Client: A methionine sits in a short helix amid the loops of this site on bacterial Cu-Zn superoxide dismutase.

The target: MKGLPLIVLGVLLGGCATMQAGSPQATADLKNAKGEAVGTVGLWEDANGVRIAAHVRGILAGRHGFHIHAVGKCDPPDFMTAAGHYNPGGKKHGLRSPDGPHAGDLPNLEVGADGTGGLEYVTKLVTLGPGPTSLFDGDGSALVIHANLDDDVTDPTGNSGGRIACGVITRAAAAPRSY

The starting 68-residue minibinder: SREQLARIRELGRQLFEQMADQAERFRARARRASREAGARADPIVRALREIILALVEIHRGIMDFLSQ

Predicted starting complex, target first:
Amino acid sequence: MKGLPLIVLGVLLGGCATMQAGSPQATADLKNAKGEAVGTVGLWEDANGVRIAAHVRGILAGRHGFHIHAVGKCDPPDFMTAAGHYNPGGKKHGLRSPDGPHAGDLPNLEVGADGTGGLEYVTKLVTLGPGPTSLFDGDGSALVIHANLDDDVTDPTGNSGGRIACGVITRAAAAPRSY
Amino acid sequence: SREQLARIRELGRQLFEQMADQAERFRARARRASREAGARADPIVRALREIILALVEIHRGIMDFLSQ
Repeated sequence: MKGLPLIVLGVLLGGCATMQAGSPQATADLKNAKGEAVGTVGLWEDANGVRIAAHVRGILAGRHGFHIHAVGKCDPPDFMTAAGHYNPGGKKHGLRSPDGPHAGDLPNLEVGADGTGGLEYVTKLVTLGPGPTSLFDGDGSALVIHANLDDDVTDPTGNSGGRIACGVITRAAAAPRSY
Repeated sequence: SREQLARIRELGRQLFEQMADQAERFRARARRASREAGARADPIVRALREIILALVEIHRGIMDFLSQ
């Protein structure tokens, strides 16, 4: 008789944020220039591509460029040893560039007023398995947070500024048996 | 001055980003040529990485010298 919102509540419970496919196959531990831990990243590969889930803290609020870089080295304070964006296709920078993107280009990382934030994104431009776009080639790879937002169009980095945190992408260890 | 040092550091950083991006484009070309022609690209790919790592050390050395 009275149109109660109970049906709406039941529909809203259909989604689940825990639909990740188990333990990540690769990870990165993000550290700032002082060596302080500022985040963790998980990577999962399946038929739909590589899912990347990043969770950060202690980062200035706002939007930050966030990219996979071509060399798995994170030497502080400037993290320049990670080299350029991972770019096996030889393309220009930017998710919105007609001549891009770099395979390592990702959406901006969103950080709230409390200094926490993250990103969840699926890309088909890289693989964890072997091949021409593997993140585990002879050079390895790293994830880098930039100081400023990536404008998604401007070579070579979207005007994203300096590198404020870095983590080498490593294969995850086999999960121990819990007995 | 501190302002001049910060400007030089920023210019060096911007130049590095341009050079690192070009190195990755050239590495991509070398790897593609290796796949298509069967040629080995590994020495070229490694040399370009080492050049970029050397540029990092040059940048850091210049900034260390200027900040004393």

Consultant: That is the target's M80, and both binder helices reach it. Every structure and change in binding here is predicted, not measured.

Client: Tell me what E17->Q + R35->S does to affinity.

Consultant: Lowers it sharply, by prediction. Binder E17, in helix 1, pairs with target R163 and rests against T157, while R35 in helix 2 only grazes target P132. The candidate has no reliable pose. Glutamine's lack of charge is a plausible cause, but the swaps are not separated.

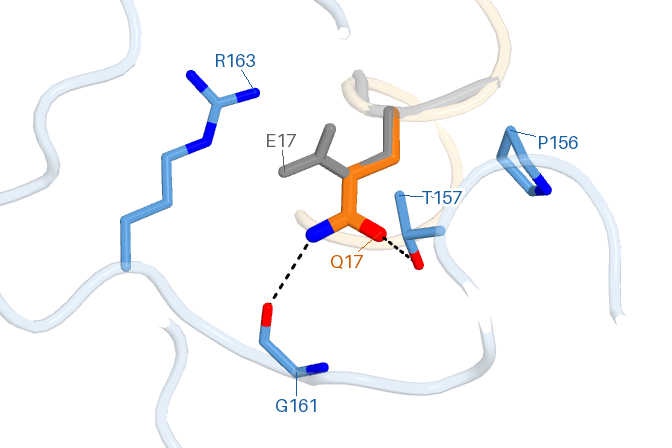
E17->Q near target T157 and R163, with the old side chain gray, the new orange and target residues blue. These views use one predicted model apiece and draw its polar contacts as dashes; the text goes by what most predictions agree on, which may be fewer bonds.

Client: What is the expected outcome of F16->M + D21->V?

Consultant: Probably much diminished binding. In helix 1, F16 lies against target M80, and D21 hydrogen-bonds to target H102, close to D155. Valine removes a like-charge pairing but cannot make that bond. No dependable pose emerges, and either swap could be responsible.

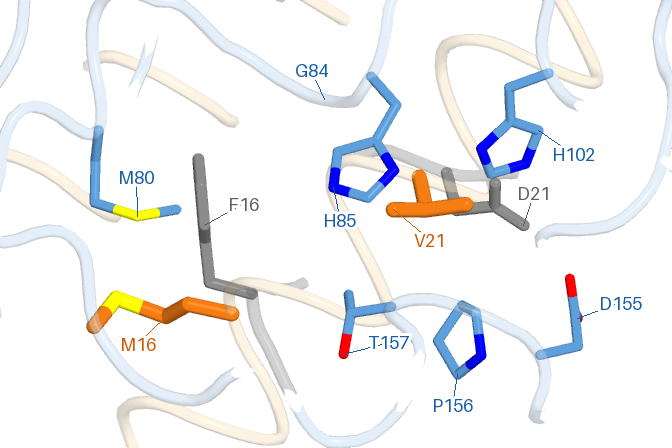
F16->M + D21->V with target M80, H102 and D155.

Client: Does F16->E make it bind better?

Consultant: No, predicted binding is worse. Glutamate still touches target M80 but brings negative charge near D78, suggesting repulsion. Binder L53 also loses target T81.

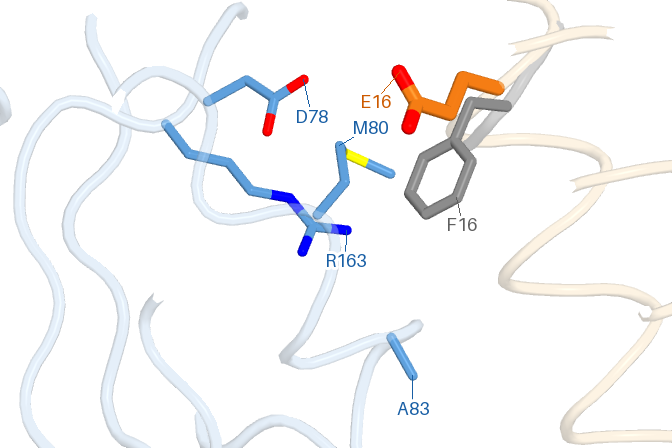
F16->E with target D78 and M80.

Client: Does R49->Y give the target a stronger partner?

Consultant: No, a weaker one in the model. From helix 2, R49 meets target V71 and forms a salt bridge with D139. Tyrosine merely brushes them, and binder R31 loses D139 too. That acidic spot seems to want positive charge.

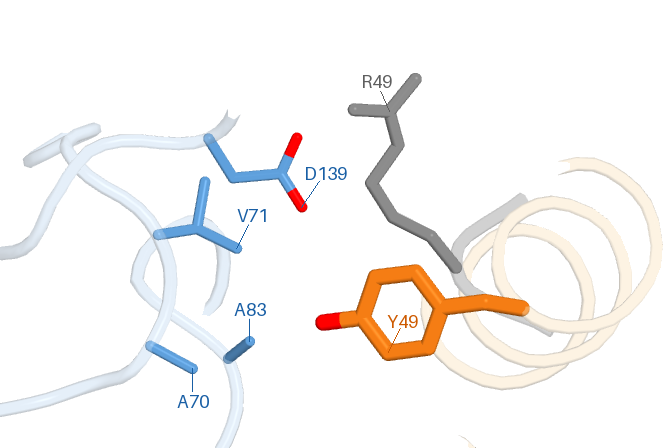
R49->Y near target V71 and D139, with the old binder overlaid on the new pose.

Client: With E17->L, would the binder hold on more firmly?

Consultant: No, far less firmly, the prediction says, with no trustworthy pose. Leucine cannot pair with target R163. This swap stands alone, so it supports the inference that glutamate's charge matters here.

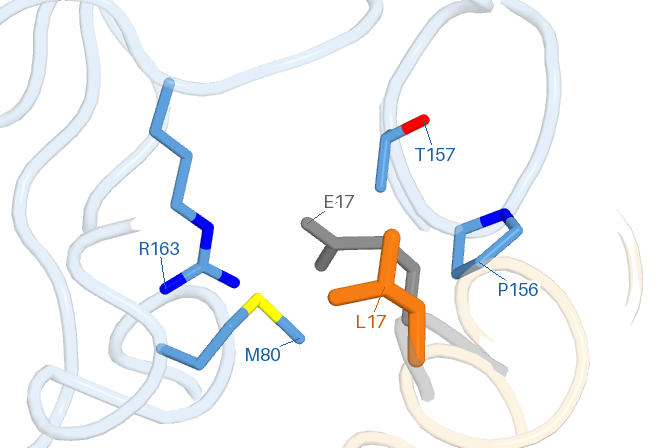
E17->L with target T157 and R163.

Client: Where does F16->D stand against the running best?

Consultant: Far behind in predicted binding. Like phenylalanine, aspartate touches target M80, but binder R31 loses its bridge to target D139. Both acids fare poorly here, although the contacts don't explain why the shorter does worse.

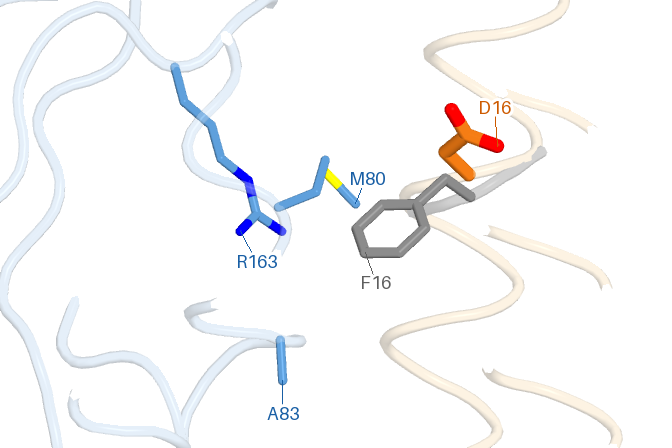
F16->D with target M80, A83 and R163.

Client: Tell me how L53->N affects affinity.

Consultant: It lowers the predicted affinity. Leucine in helix 2 rests on target T81. Asparagine makes no lasting contact, and binder V56 loses T81 as well. A nonpolar side chain probably suits this patch better.

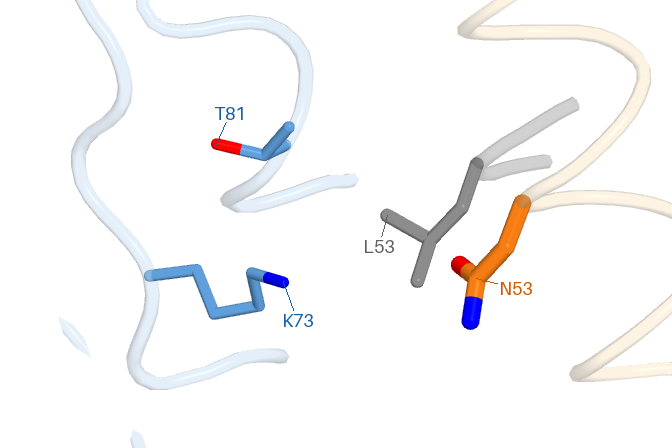
L53->N with target K73 and T81.

Client: What do you expect from H59->N + R60->Y?

Consultant: Probably diminished binding. In helix 2, H59 touches target M80, while R60 bonds to the target's D75 backbone and pairs with D78. Asparagine loses contact, and tyrosine lies against target A83 instead. The missing salt bridge may matter, but neither swap is isolated.

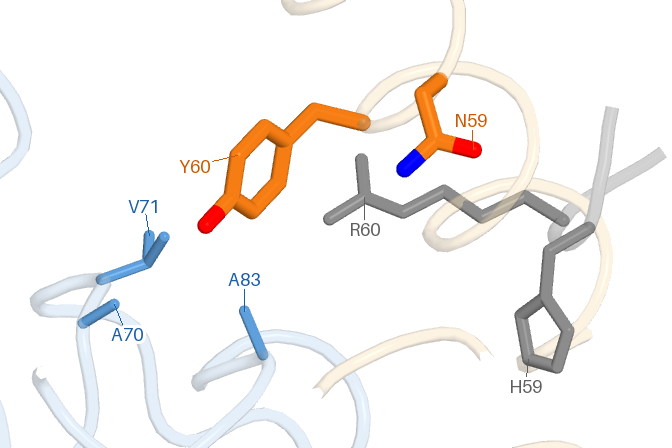
H59->N + R60->Y near target A70, V71 and A83, with the old binder overlaid on the new pose.

Client: Does E24->S improve binding?

Consultant: No, computed binding falls steeply. Glutamate in helix 1 lies along target A70 and G84. Serine trades them for a hydrogen bond to target N87, and binder A28 loses target P88. The new bond apparently cannot replace the longer side chain's packing.

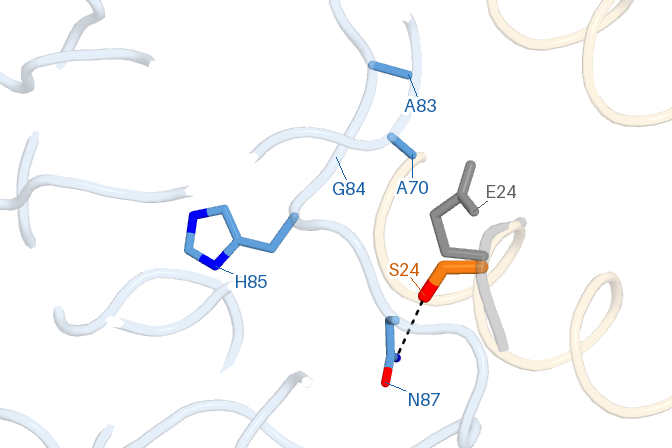
E24->S with target A70, G84 and N87.

Client: Does F16->K + E36->R make a stronger partner?

Consultant: Yes, a stronger one by prediction, and it becomes the running best. Lysine only skims target M80, and position 36 in helix 2 has no stable contact either way. Elsewhere, binder R32 bonds to the target's G89 backbone, R49 gains target A83, and L53 gains M80, though some contacts go, including R31's bridge to target D139. The helices may settle better, but neither swap can take sole credit.

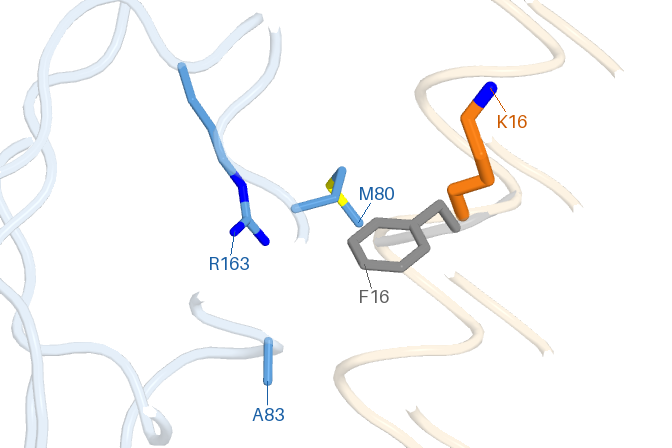
F16->K with target M80, A83 and R163.

Client: Would I52->L tighten the hold?

Consultant: No, the modelled hold is looser. Both residues at this helix 2 position hardly reach target M80, so the contacts don't explain the decline.

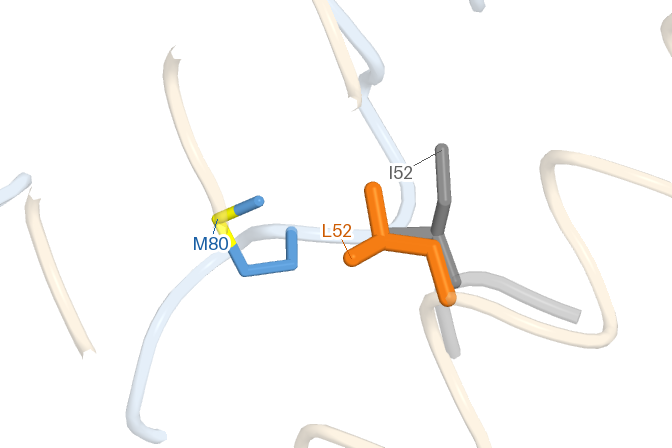
I52->L with target M80.

Client: Where does R49->K + R60->F stand?

Consultant: Far behind the running best, as predicted binding goes. The arginines bridge to target D139 and D78, and neither replacement keeps a steady contact. Binder K16 picks up D78, but L53 and V56 both leave target M80. Keeping a positive charge at 49 is not enough in this combination.

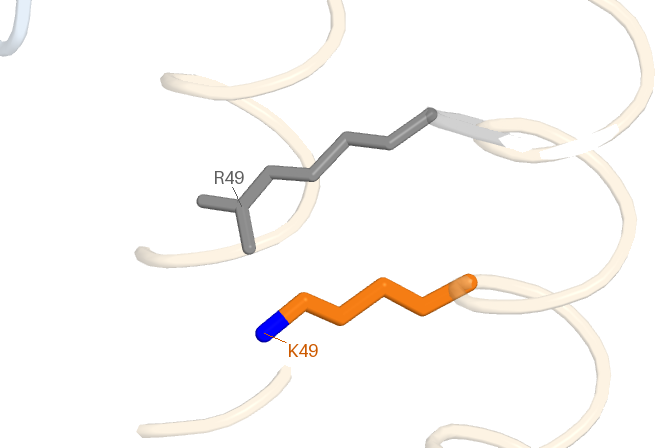
R49->K, with the old binder overlaid on the new pose and no target residue close enough to draw.

Client: Tell me what K16->Q does to affinity.

Consultant: Raises it, by prediction, so glutamine is carried forward alongside R36. Like lysine, it only grazes target M80, and the contacts leave the gain unexplained. Position 16 evidently needs neither a ring nor a positive charge.

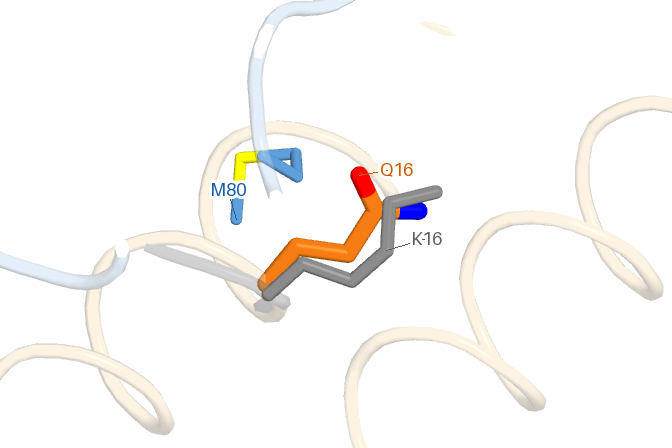
K16->Q with target M80.

Client: What is the expected outcome of R13->L + R49->Q?

Consultant: Probably much diminished binding. R13 in helix 1 hydrogen-bonds to the target's G161 backbone, which leucine's side chain cannot do, and R49 pairs with target D139. Both replacements lose contact, and binder L53 leaves target M80 and T81. Two anchors vanish together, so their shares are unknown.

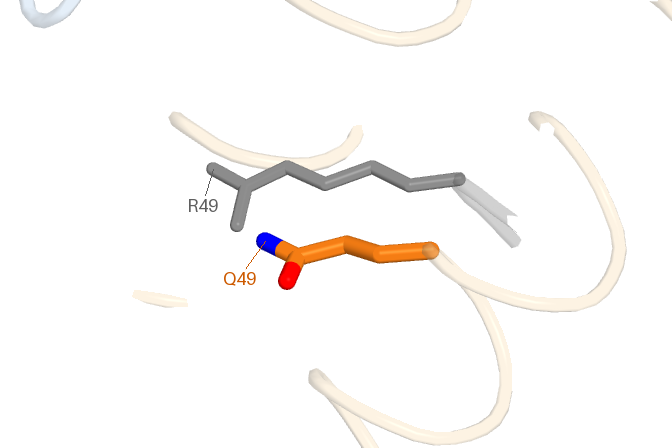
R49->Q, with the old binder overlaid on the new pose and no target residue near enough to draw.

Client: Does Q18->I + A20->S help it bind?

Consultant: No, predicted binding is far worse. In helix 1, isoleucine keeps glutamine's contact with target P156. Alanine lightly touches target M80, A83 and G84, whereas serine presses on A83. Binder R49 loses target V71 and A83, and L53 loses M80. Extra bulk at 20 might displace helix 2, though isoleucine could contribute.

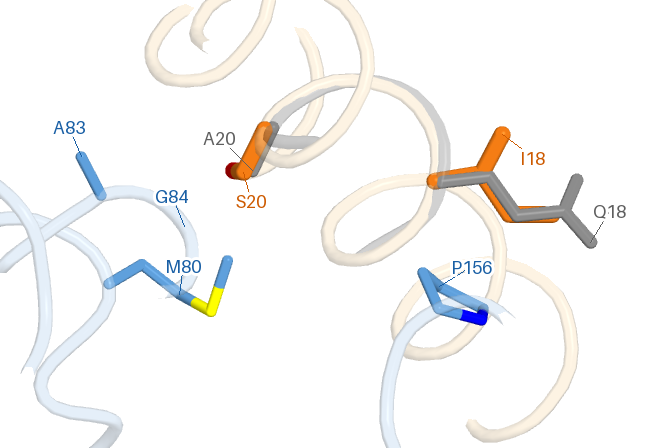
Q18->I + A20->S with target M80, A83, G84 and P156.

Client: Is A20->Y + D64->E a stronger partner for the target?

Consultant: No, a much weaker one in the model. Tyrosine sits against target M80 and A83 and bonds to the M80 backbone, while position 64 in helix 2 still makes no steady contact. Binder R49 and L53 lose the same contacts as in the serine candidate. That suggests crowding at 20, although both swaps there come with another.

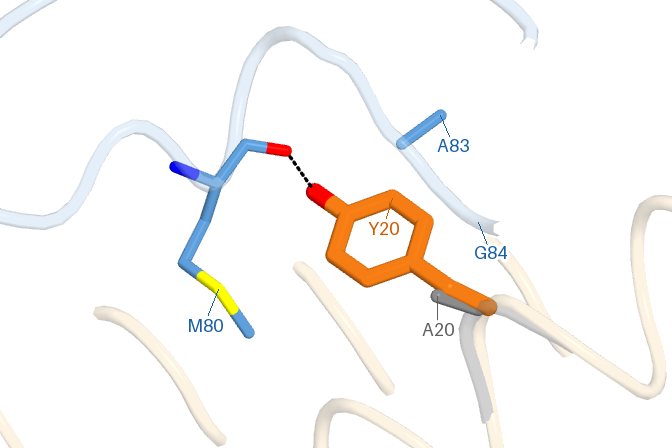
A20->Y with target M80, A83 and G84.

Client: Would R25->H give a firmer grip?

Consultant: No, a far looser predicted grip. Arginine in helix 1 lies along target K92 and pairs with D155. Histidine bonds to the target's G90 and K91 backbone instead, and binder L53 loses target M80. Shorter and mostly neutral, histidine seems a poor substitute for that salt bridge.

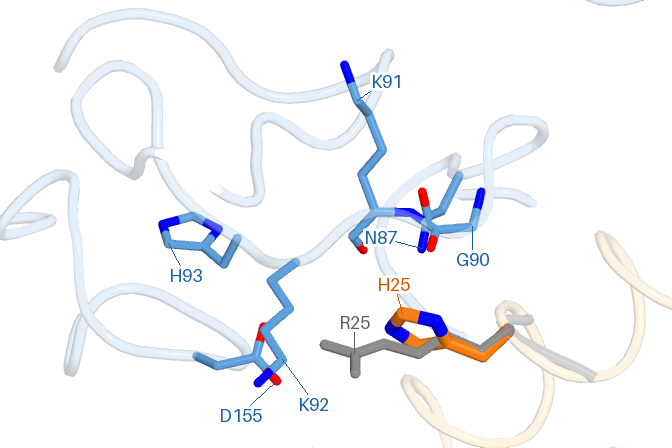
R25->H with target G90, K91, K92 and D155.

Client: Which design is best overall?

Consultant: The one carrying F16->Q + E36->R. Its predicted binding is far better than the start's, and its modelled interface is confident.

Its sequence: SREQLARIRELGRQLQEQMADQAERFRARARRASRRAGARADPIVRALREIILALVEIHRGIMDFLSQ

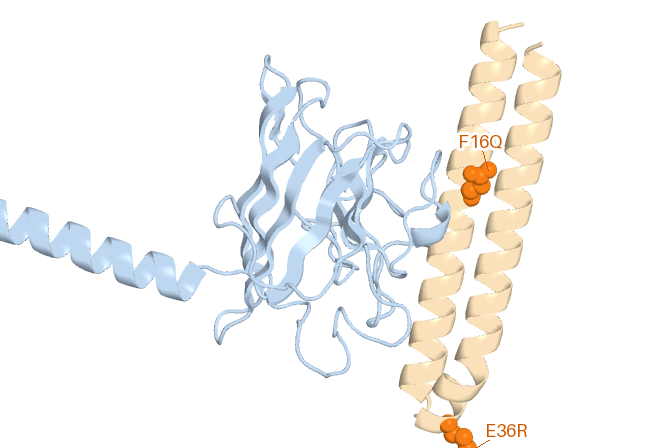
The final complex, with the target pale blue, the binder pale orange and the changed side chains as orange spheres.

Client: So what does this target want from a binder?

Consultant: The predictions favor matched charges around a nonpolar patch. Binder E17 pairs with target R163, and binder R25 and R49 with target D155 and D139. Binder L53 and V56 cover target M80, while E24 reaches A70 and G84.

Binder R13, D21 and R60 meet target G161, H102 and D78 respectively and look worth keeping, though they are only swapped in combinations. Glutamine is favored at 16, isoleucine at 52 and, tentatively, alanine at 20.

The predictions argue against acids at 16, a small polar residue at 24 or 53, and trading salt bridges or existing packing for new hydrogen bonds.